Researcher: What surface of the target does this antibody Fv cover?

Modeller: A patch of helices and adjoining loops on a bacterial DUF2200 domain-containing protein, mixing acidic side chains, hydrophobic ones and exposed backbone. All structures and binding changes here come from computational modelling, not measurement.

Researcher: The target sequence is: MNVFEMPTSKVLPLLKAKALKKGRTQDEFHAVVSWLTGYGAEDIEAMMDEDVPYGDFFRNAPCLNPNRALITGKVCGVAVESIEDPLMRELRYLDKLVDELAKGRPLEKICRA

The starting Fv, numbered sequentially along each chain, is: VH: QVQLQESGPGLVKPSETLSLTCTVSGFSVSDHPWHWVRQAPGKGLEWLGVIGLNGITFYNTPFTSRLTISVDTSKNQFSLKLSSVTAADTAVYYCARMFALVFDHWGQGTLVTVSS VL: EIVLTQSPDFQSVTPKEKVTITCRASQSTDGLVHWYQQKPDQSPKLLIKHTSTLVSGIPSRFSGSGSGTDFTLTINSLEAEDAATYYCQQRYDNQYTFGQGTKLEIK

This is the structural model for those sequences.
Amino acid sequence: MNVFEMPTSKVLPLLKAKALKKGRTQDEFHAVVSWLTGYGAEDIEAMMDEDVPYGDFFRNAPCLNPNRALITGKVCGVAVESIEDPLMRELRYLDKLVDELAKGRPLEKICRA
Amino acid sequence: QVQLQESGPGLVKPSETLSLTCTVSGFSVSDHPWHWVRQAPGKGLEWLGVIGLNGITFYNTPFTSRLTISVDTSKNQFSLKLSSVTAADTAVYYCARMFALVFDHWGQGTLVTVSS
Amino acid sequence: EIVLTQSPDFQSVTPKEKVTITCRASQSTDGLVHWYQQKPDQSPKLLIKHTSTLVSGIPSRFSGSGSGTDFTLTINSLEAEDAATYYCQQRYDNQYTFGQGTKLEIK
Repeated sequence: MNVFEMPTSKVLPLLKAKALKKGRTQDEFHAVVSWLTGYGAEDIEAMMDEDVPYGDFFRNAPCLNPNRALITGKVCGVAVESIEDPLMRELRYLDKLVDELAKGRPLEKICRA
Repeated sequence: QVQLQESGPGLVKPSETLSLTCTVSGFSVSDHPWHWVRQAPGKGLEWLGVIGLNGITFYNTPFTSRLTISVDTSKNQFSLKLSSVTAADTAVYYCARMFALVFDHWGQGTLVTVSS
Repeated sequence: EIVLTQSPDFQSVTPKEKVTITCRASQSTDGLVHWYQQKPDQSPKLLIKHTSTLVSGIPSRFSGSGSGTDFTLTINSLEAEDAATYYCQQRYDNQYTFGQGTKLEIK
């Protein structure tokens, strides 16, 4: 099963746990996800209980931030700006931002201006 | 209990700007994406636009040059401005909350008539 | 951009009958379809989310299915209060699109 077909309820909580394990707060995780996607905090938590395919979390994001194109750098050894598949790139943007949260980067640098 | 209430003038002259406000109670306007949807008399639902928590807006393509959606967090409201209106803009206007990808709460709707 | 075409536009139905409403997308989006009910002079009400998930509080006689370009709302045993207009809705490419609506009336 590719990552796009996995339930959002099986993937999104793992990203949140990654941030919380490194001492970030739920509010900081919500701020980053909201910056990228336009989902509200209660939406983000509701989606963690949804079996909606994880690809649809990105395809149906209310308001993808155009500044996400400013996200560069590696996550899991792959530079996000080099990803050709548009949906995989949207997914990896979030992976990259959560990795930056986990590494202690300030929110104002994570949420590209 | 969540309530959405549209308000604004019921009559607007051609070429002027239609301006509506949706007052949100039971939730913070800062917690969800918000939409405007309209319905011309006897016709179907037509989506107008959305504003996300991140402040980013998307508008239905024919409306991009005329439509502005904004949020006022201090009043717990969001608003619609549609410029250069014609009789074709006569409709019932609904505000709606988006939650988990769906429109789960709608205002009661307000009729706006565009007429001389 | 996509167009959602519902069928039929209108149907006069007898209580207790099964009703099937179809929604066809002009192209496959790999997306979800949602269904709304609108009674006269009322705001729309969500019935089915995410193609097939029945919303809490909605009678079990309603169901949704489909994939690709073809989606269906089924009312398994119609009740008099189900007389309404039904809309499918999908998001694609930052646009939110409604079908043109299907009006059901009681014979």

What is heavy-chain A100W/light-chain R91F likely to do to binding?

Modeller: Likely diminish it. Tryptophan reaches target M47, E50 and V52 but gives up alanine's backbone hydrogen bond to D43. Phenylalanine still touches target N60, without arginine's hydrogen bonds to the R59 and A61 backbone. Light-chain K49 also loses its salt bridge to target E50. The new packing apparently cannot repay these losses, so the parent sequence stays.

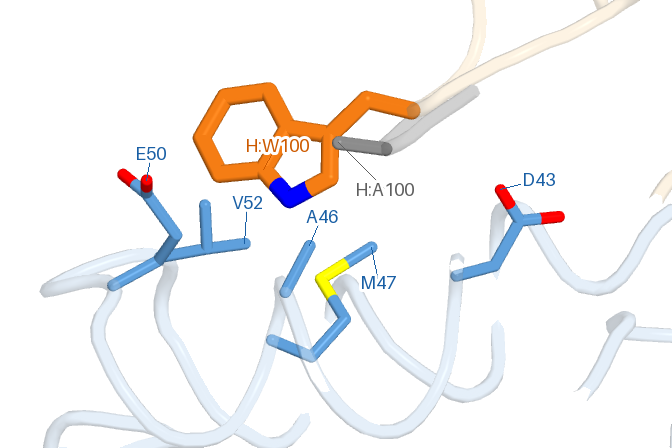
Heavy-chain A100W, old side chain gray and new orange, with target D43, M47, E50 and V52 in blue. Here and below, any dashes link polar atoms that lie close in one sampled model; the description keeps to bonds found in a majority of the models.

Researcher: Assess whether heavy-chain F99L damages binding.

Modeller: It doesn't; predicted binding improves, and this mutant becomes the parent sequence. Phenylalanine lies against target E42, D43 and A46, and leucine keeps D43 and A46. No new contact explains the gain, though a smaller side chain may fit this helix more comfortably.

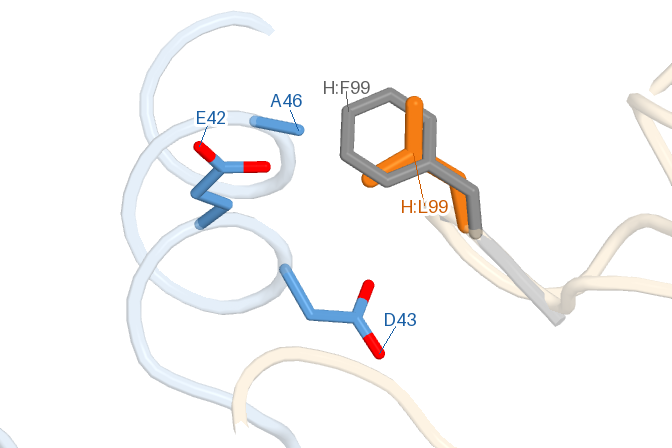
Heavy-chain F99L beside target E42, D43 and A46.

Researcher: How does light-chain K49Y change affinity?

Modeller: It probably lowers it sharply. This framework lysine forms a salt bridge with target E50, which neutral tyrosine cannot do. The mutant has no reliable modelled placement, but the result suggests that the charge pair matters.

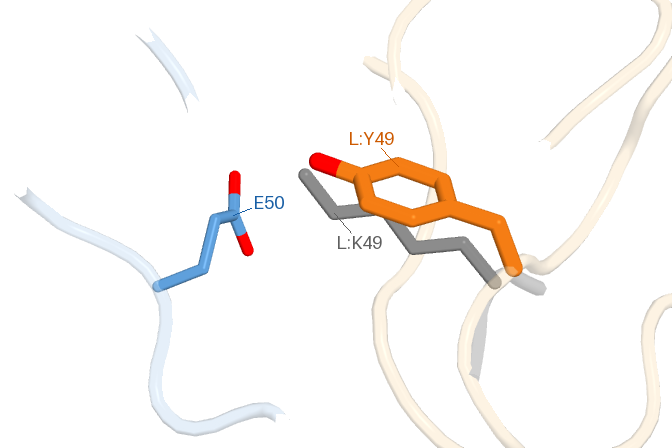
Light-chain K49Y with target E50.

Researcher: Imagine the parent sequence with only heavy-chain P33H/L101M added. How would affinity compare?

Modeller: Predicted affinity is higher, and both mutations carry forward. In CDR-H1, histidine keeps proline's contact with target P62 and adds a hydrogen bond to the G38 backbone, which heavy-chain L53 releases. In CDR-H3, methionine retains leucine's packing against target M47 and N60 but leaves Y39. Either mutation could supply the gain.

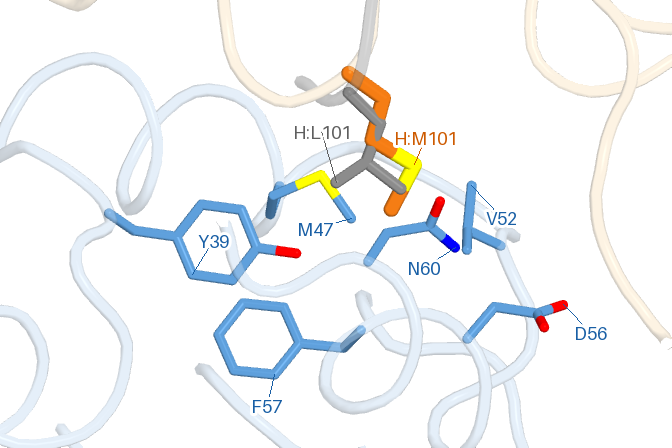
Heavy-chain L101M among target Y39, M47, F57 and N60.

Researcher: What is heavy-chain R97E/L99I likely to do?

Modeller: Likely diminish binding greatly. In the current parent sequence, this arginine forms a salt bridge with target E42, while the leucine now rests against E42 and A46. Glutamate could repel E42, and isoleucine's branching could fit poorly, but the mutant's structure is too uncertain to tell.

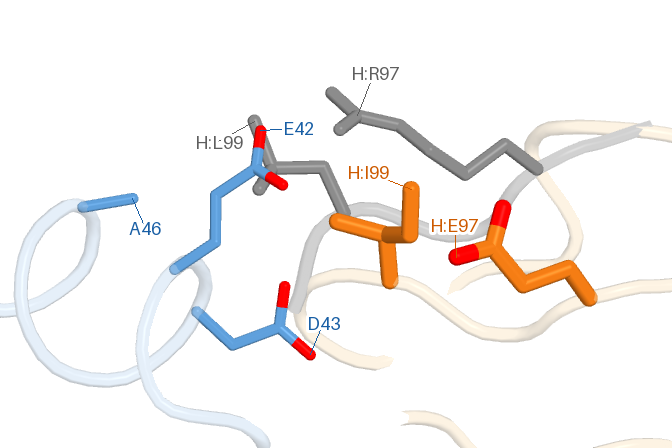
Heavy-chain R97E/L99I with target E42, D43 and A46.

Researcher: Assess whether heavy-chain R97K harms binding.

Modeller: It doesn't; computed binding is stable. Lysine preserves the salt bridge to target E42, suggesting that either positive side chain serves here. With no clear gain, the parent sequence keeps arginine.

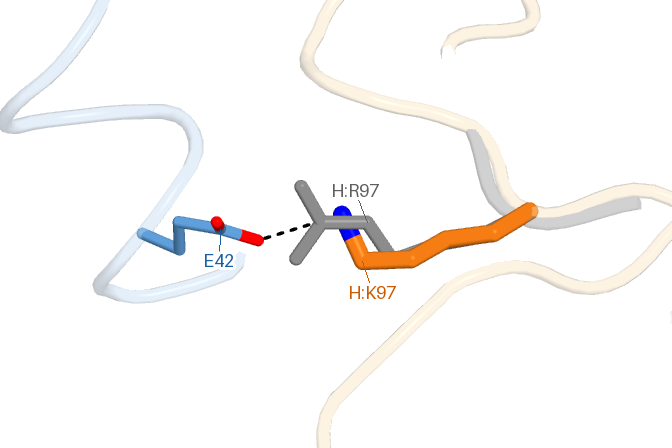
Heavy-chain R97K beside target E42.

Researcher: How does heavy-chain L99Q/light-chain R91K change affinity?

Modeller: It probably lowers it a great deal, and no dependable binding arrangement emerges. Glutamine puts a polar group where leucine meets target E42 and A46. Lysine keeps the charge but lacks the branched head of the arginine that bonds to the target's R59 and A61 backbone. This mutant alone cannot separate their effects.

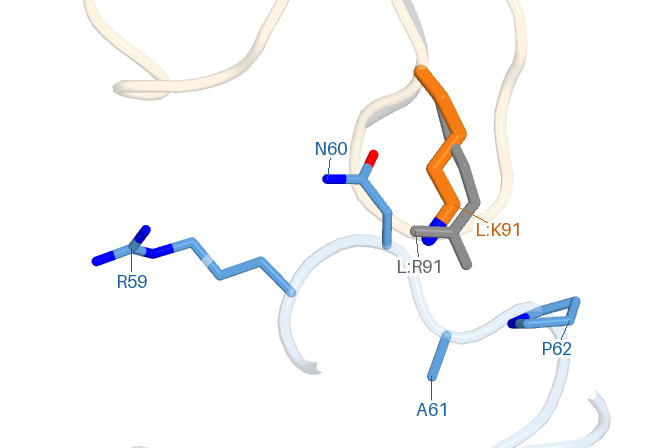
Light-chain R91K, laid onto the parent sequence's pose, with target R59, N60, A61 and P62.

Researcher: Imagine heavy-chain H33Y/light-chain R91H as the only difference. Where would affinity stand?

Modeller: Far below the parent sequence's, by prediction. Tyrosine preserves the hydrogen bond to target G38 and the contact with P62. The new light-chain histidine touches target N60 but loses the bonds to the R59 and A61 backbone. Its shorter reach is a plausible cause, although tyrosine's bulk may contribute.

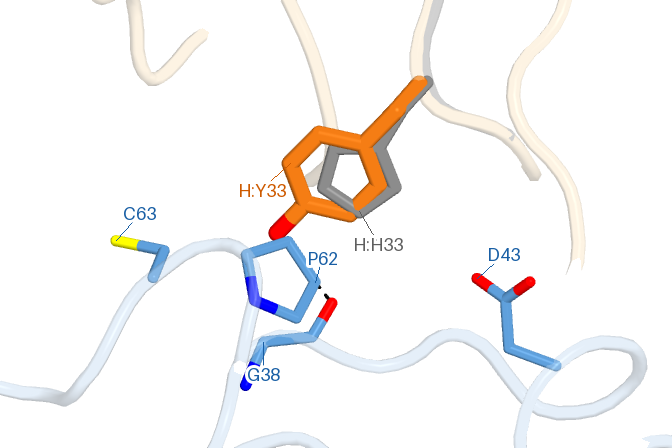
Heavy-chain H33Y near target G38, D43, P62 and C63.

Researcher: What is heavy-chain I56W/light-chain N94Y likely to do to binding?

Modeller: Likely enhance it, and both join the parent sequence. In CDR-H2, isoleucine touches target C63, whereas tryptophan covers P62 too. In CDR-L3, asparagine only grazes target P62, whereas tyrosine packs against it and hydrogen-bonds to the L64 backbone. Aromatic rings often sit well against proline, which may explain the pair's benefit.

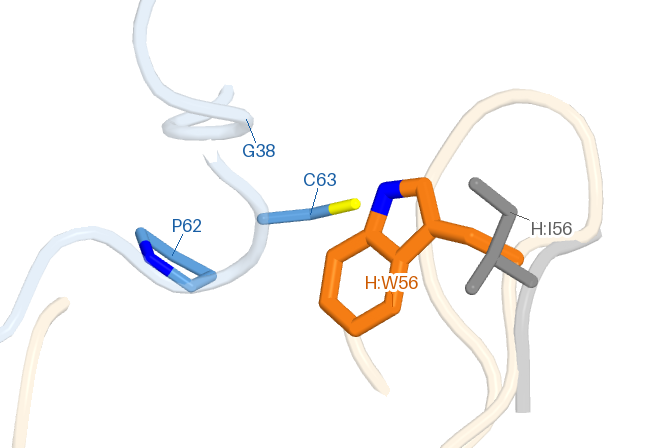
Heavy-chain I56W with target G38, P62 and C63.

Researcher: Assess whether heavy-chain M101V/light-chain R91T damages binding.

Modeller: It does; predicted binding suffers badly, and the Fv cannot be placed with confidence. Both side chains shorten. Valine may fall short of methionine's contacts with target M47 and N60, and threonine may miss the target backbone that arginine reaches.

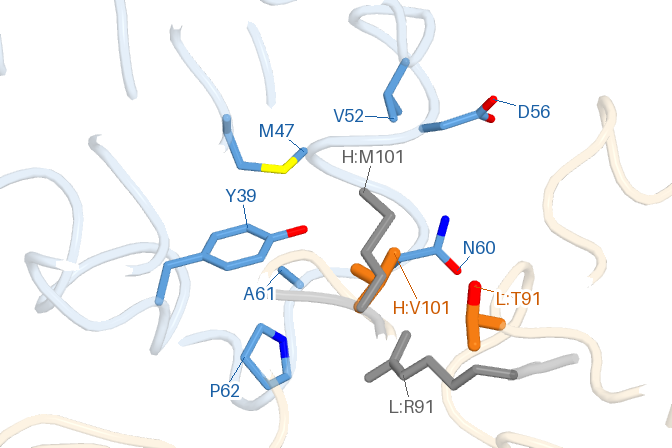
Heavy-chain M101V/light-chain R91T with target Y39, M47, N60 and A61.

Researcher: How does heavy-chain H33P/W56V change affinity?

Modeller: It probably lowers it steeply. Restoring proline keeps contact with target P62 but removes histidine's hydrogen bond to G38 and its packing against Y39. Valine touches target C63, N65 and P66, giving up tryptophan's contact with P62. The grip on these loops seems to weaken, though neither mutation is isolated.

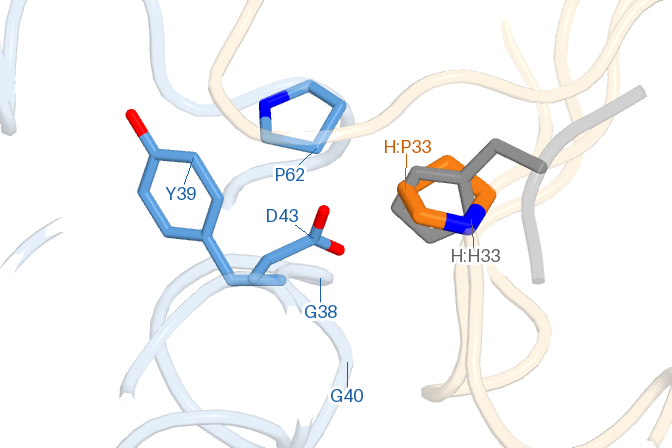
Heavy-chain H33P near target G38, Y39 and P62.

Researcher: Imagine a version differing only by light-chain T29P/R91S. How would it compare?

Modeller: Its expected affinity is much lower, and the Fv sits differently on the target. The CDR-L1 threonine only brushes target R59, while the arginine engages R59, N60 and A61. Neither replacement holds a consistent contact. Losing arginine's hydrogen bonds, or reshaping the loop with proline, could account for the shift.

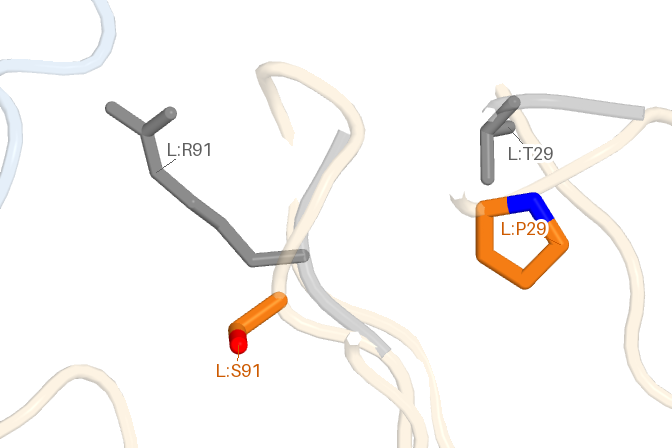
Light-chain T29P/R91S, with the old binder laid onto the new pose and no target residue close enough to draw.

Researcher: What is heavy-chain M101I/light-chain R91K likely to do?

Modeller: Likely very little, so the parent sequence stands. Isoleucine trades target M47 for Y39 and keeps N60. Lysine hydrogen-bonds to the target backbone at N60 and A61, instead of R59 and A61. Lysine can therefore serve in this setting, which points toward glutamine as the problem in heavy-chain L99Q/light-chain R91K, although the backgrounds differ.

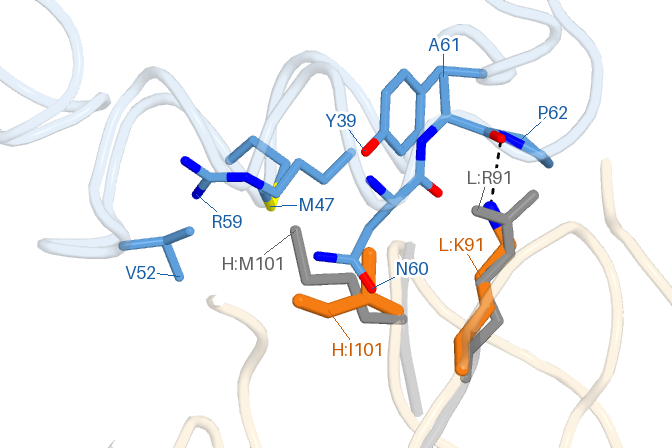
Heavy-chain M101I/light-chain R91K among target Y39, M47, R59, N60 and A61.

Researcher: Assess whether heavy-chain L99W harms binding.

Modeller: It does; modelled binding suffers. Tryptophan keeps leucine's contact with target A46 but loses E42. Heavy-chain R97 also loses its salt bridge to target E42, and heavy-chain A100 stops packing against target D43 and M47. The large ring seems to unsettle its neighbours, consistent with leucine outperforming phenylalanine here.

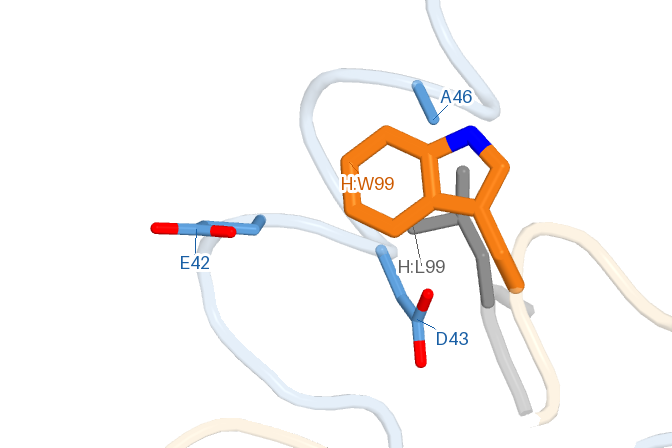
Heavy-chain L99W beside target E42, D43 and A46.

Researcher: How does light-chain D30E change affinity?

Modeller: It probably leaves it unchanged, and the mutation is not kept. This CDR-L1 aspartate already touches target R59, and the longer glutamate adds a salt bridge. The cost of shedding water and fixing a flexible side chain may cancel that attraction.

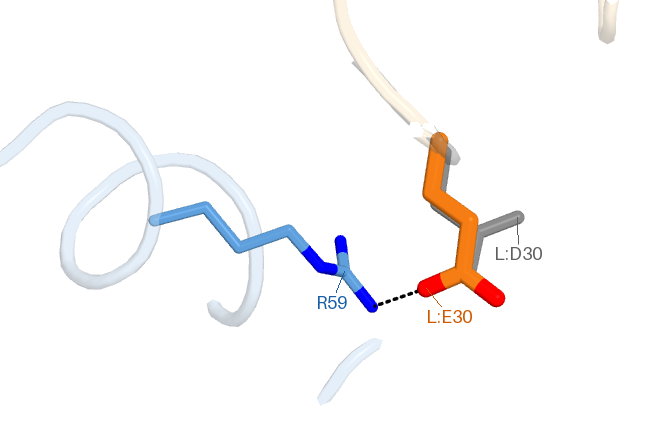
Light-chain D30E with target R59.

Researcher: Which design is best overall?

Modeller: The one carrying heavy-chain P33H/I56W/F99L/L101M and light-chain N94Y. It is predicted to bind far better than the starting Fv, with a confidently modelled interface.

Its sequence is: VH: QVQLQESGPGLVKPSETLSLTCTVSGFSVSDHHWHWVRQAPGKGLEWLGVIGLNGWTFYNTPFTSRLTISVDTSKNQFSLKLSSVTAADTAVYYCARMLAMVFDHWGQGTLVTVSS VL: EIVLTQSPDFQSVTPKEKVTITCRASQSTDGLVHWYQQKPDQSPKLLIKHTSTLVSGIPSRFSGSGSGTDFTLTINSLEAEDAATYYCQQRYDYQYTFGQGTKLEIK

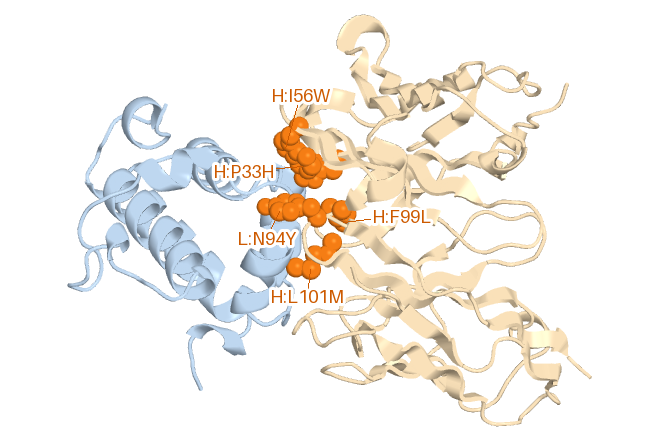
The whole final complex, target pale blue and binder pale orange, with side chains that differ from the start as orange spheres.

Researcher: What does this target want from a binder?

Modeller: Along the acidic stretch, the predictions favor positive partners: arginine or lysine at heavy-chain 97 for target E42, and light-chain K49 for target E50. Between them, they favor modest hydrophobic side chains, with heavy-chain L99, A100 and M101 covering target A46 and M47, and the alanine's backbone bonding to target D43.

Around target P62, they favor rings, namely heavy-chain H33 and W56 and light-chain Y94, with the histidine and tyrosine also bonding to target backbone. Each comes from a paired change, so its individual share is uncertain. Light-chain 91 appears to need a long, positive hydrogen-bond donor for the backbone near target A61, though that evidence also comes only from pairs.

The predictions argue against large aromatics at heavy-chain 99, and possibly 100, against removing the positive charges facing target E42 and E50, and against side chains at light-chain 91 that cannot bond to the target's backbone.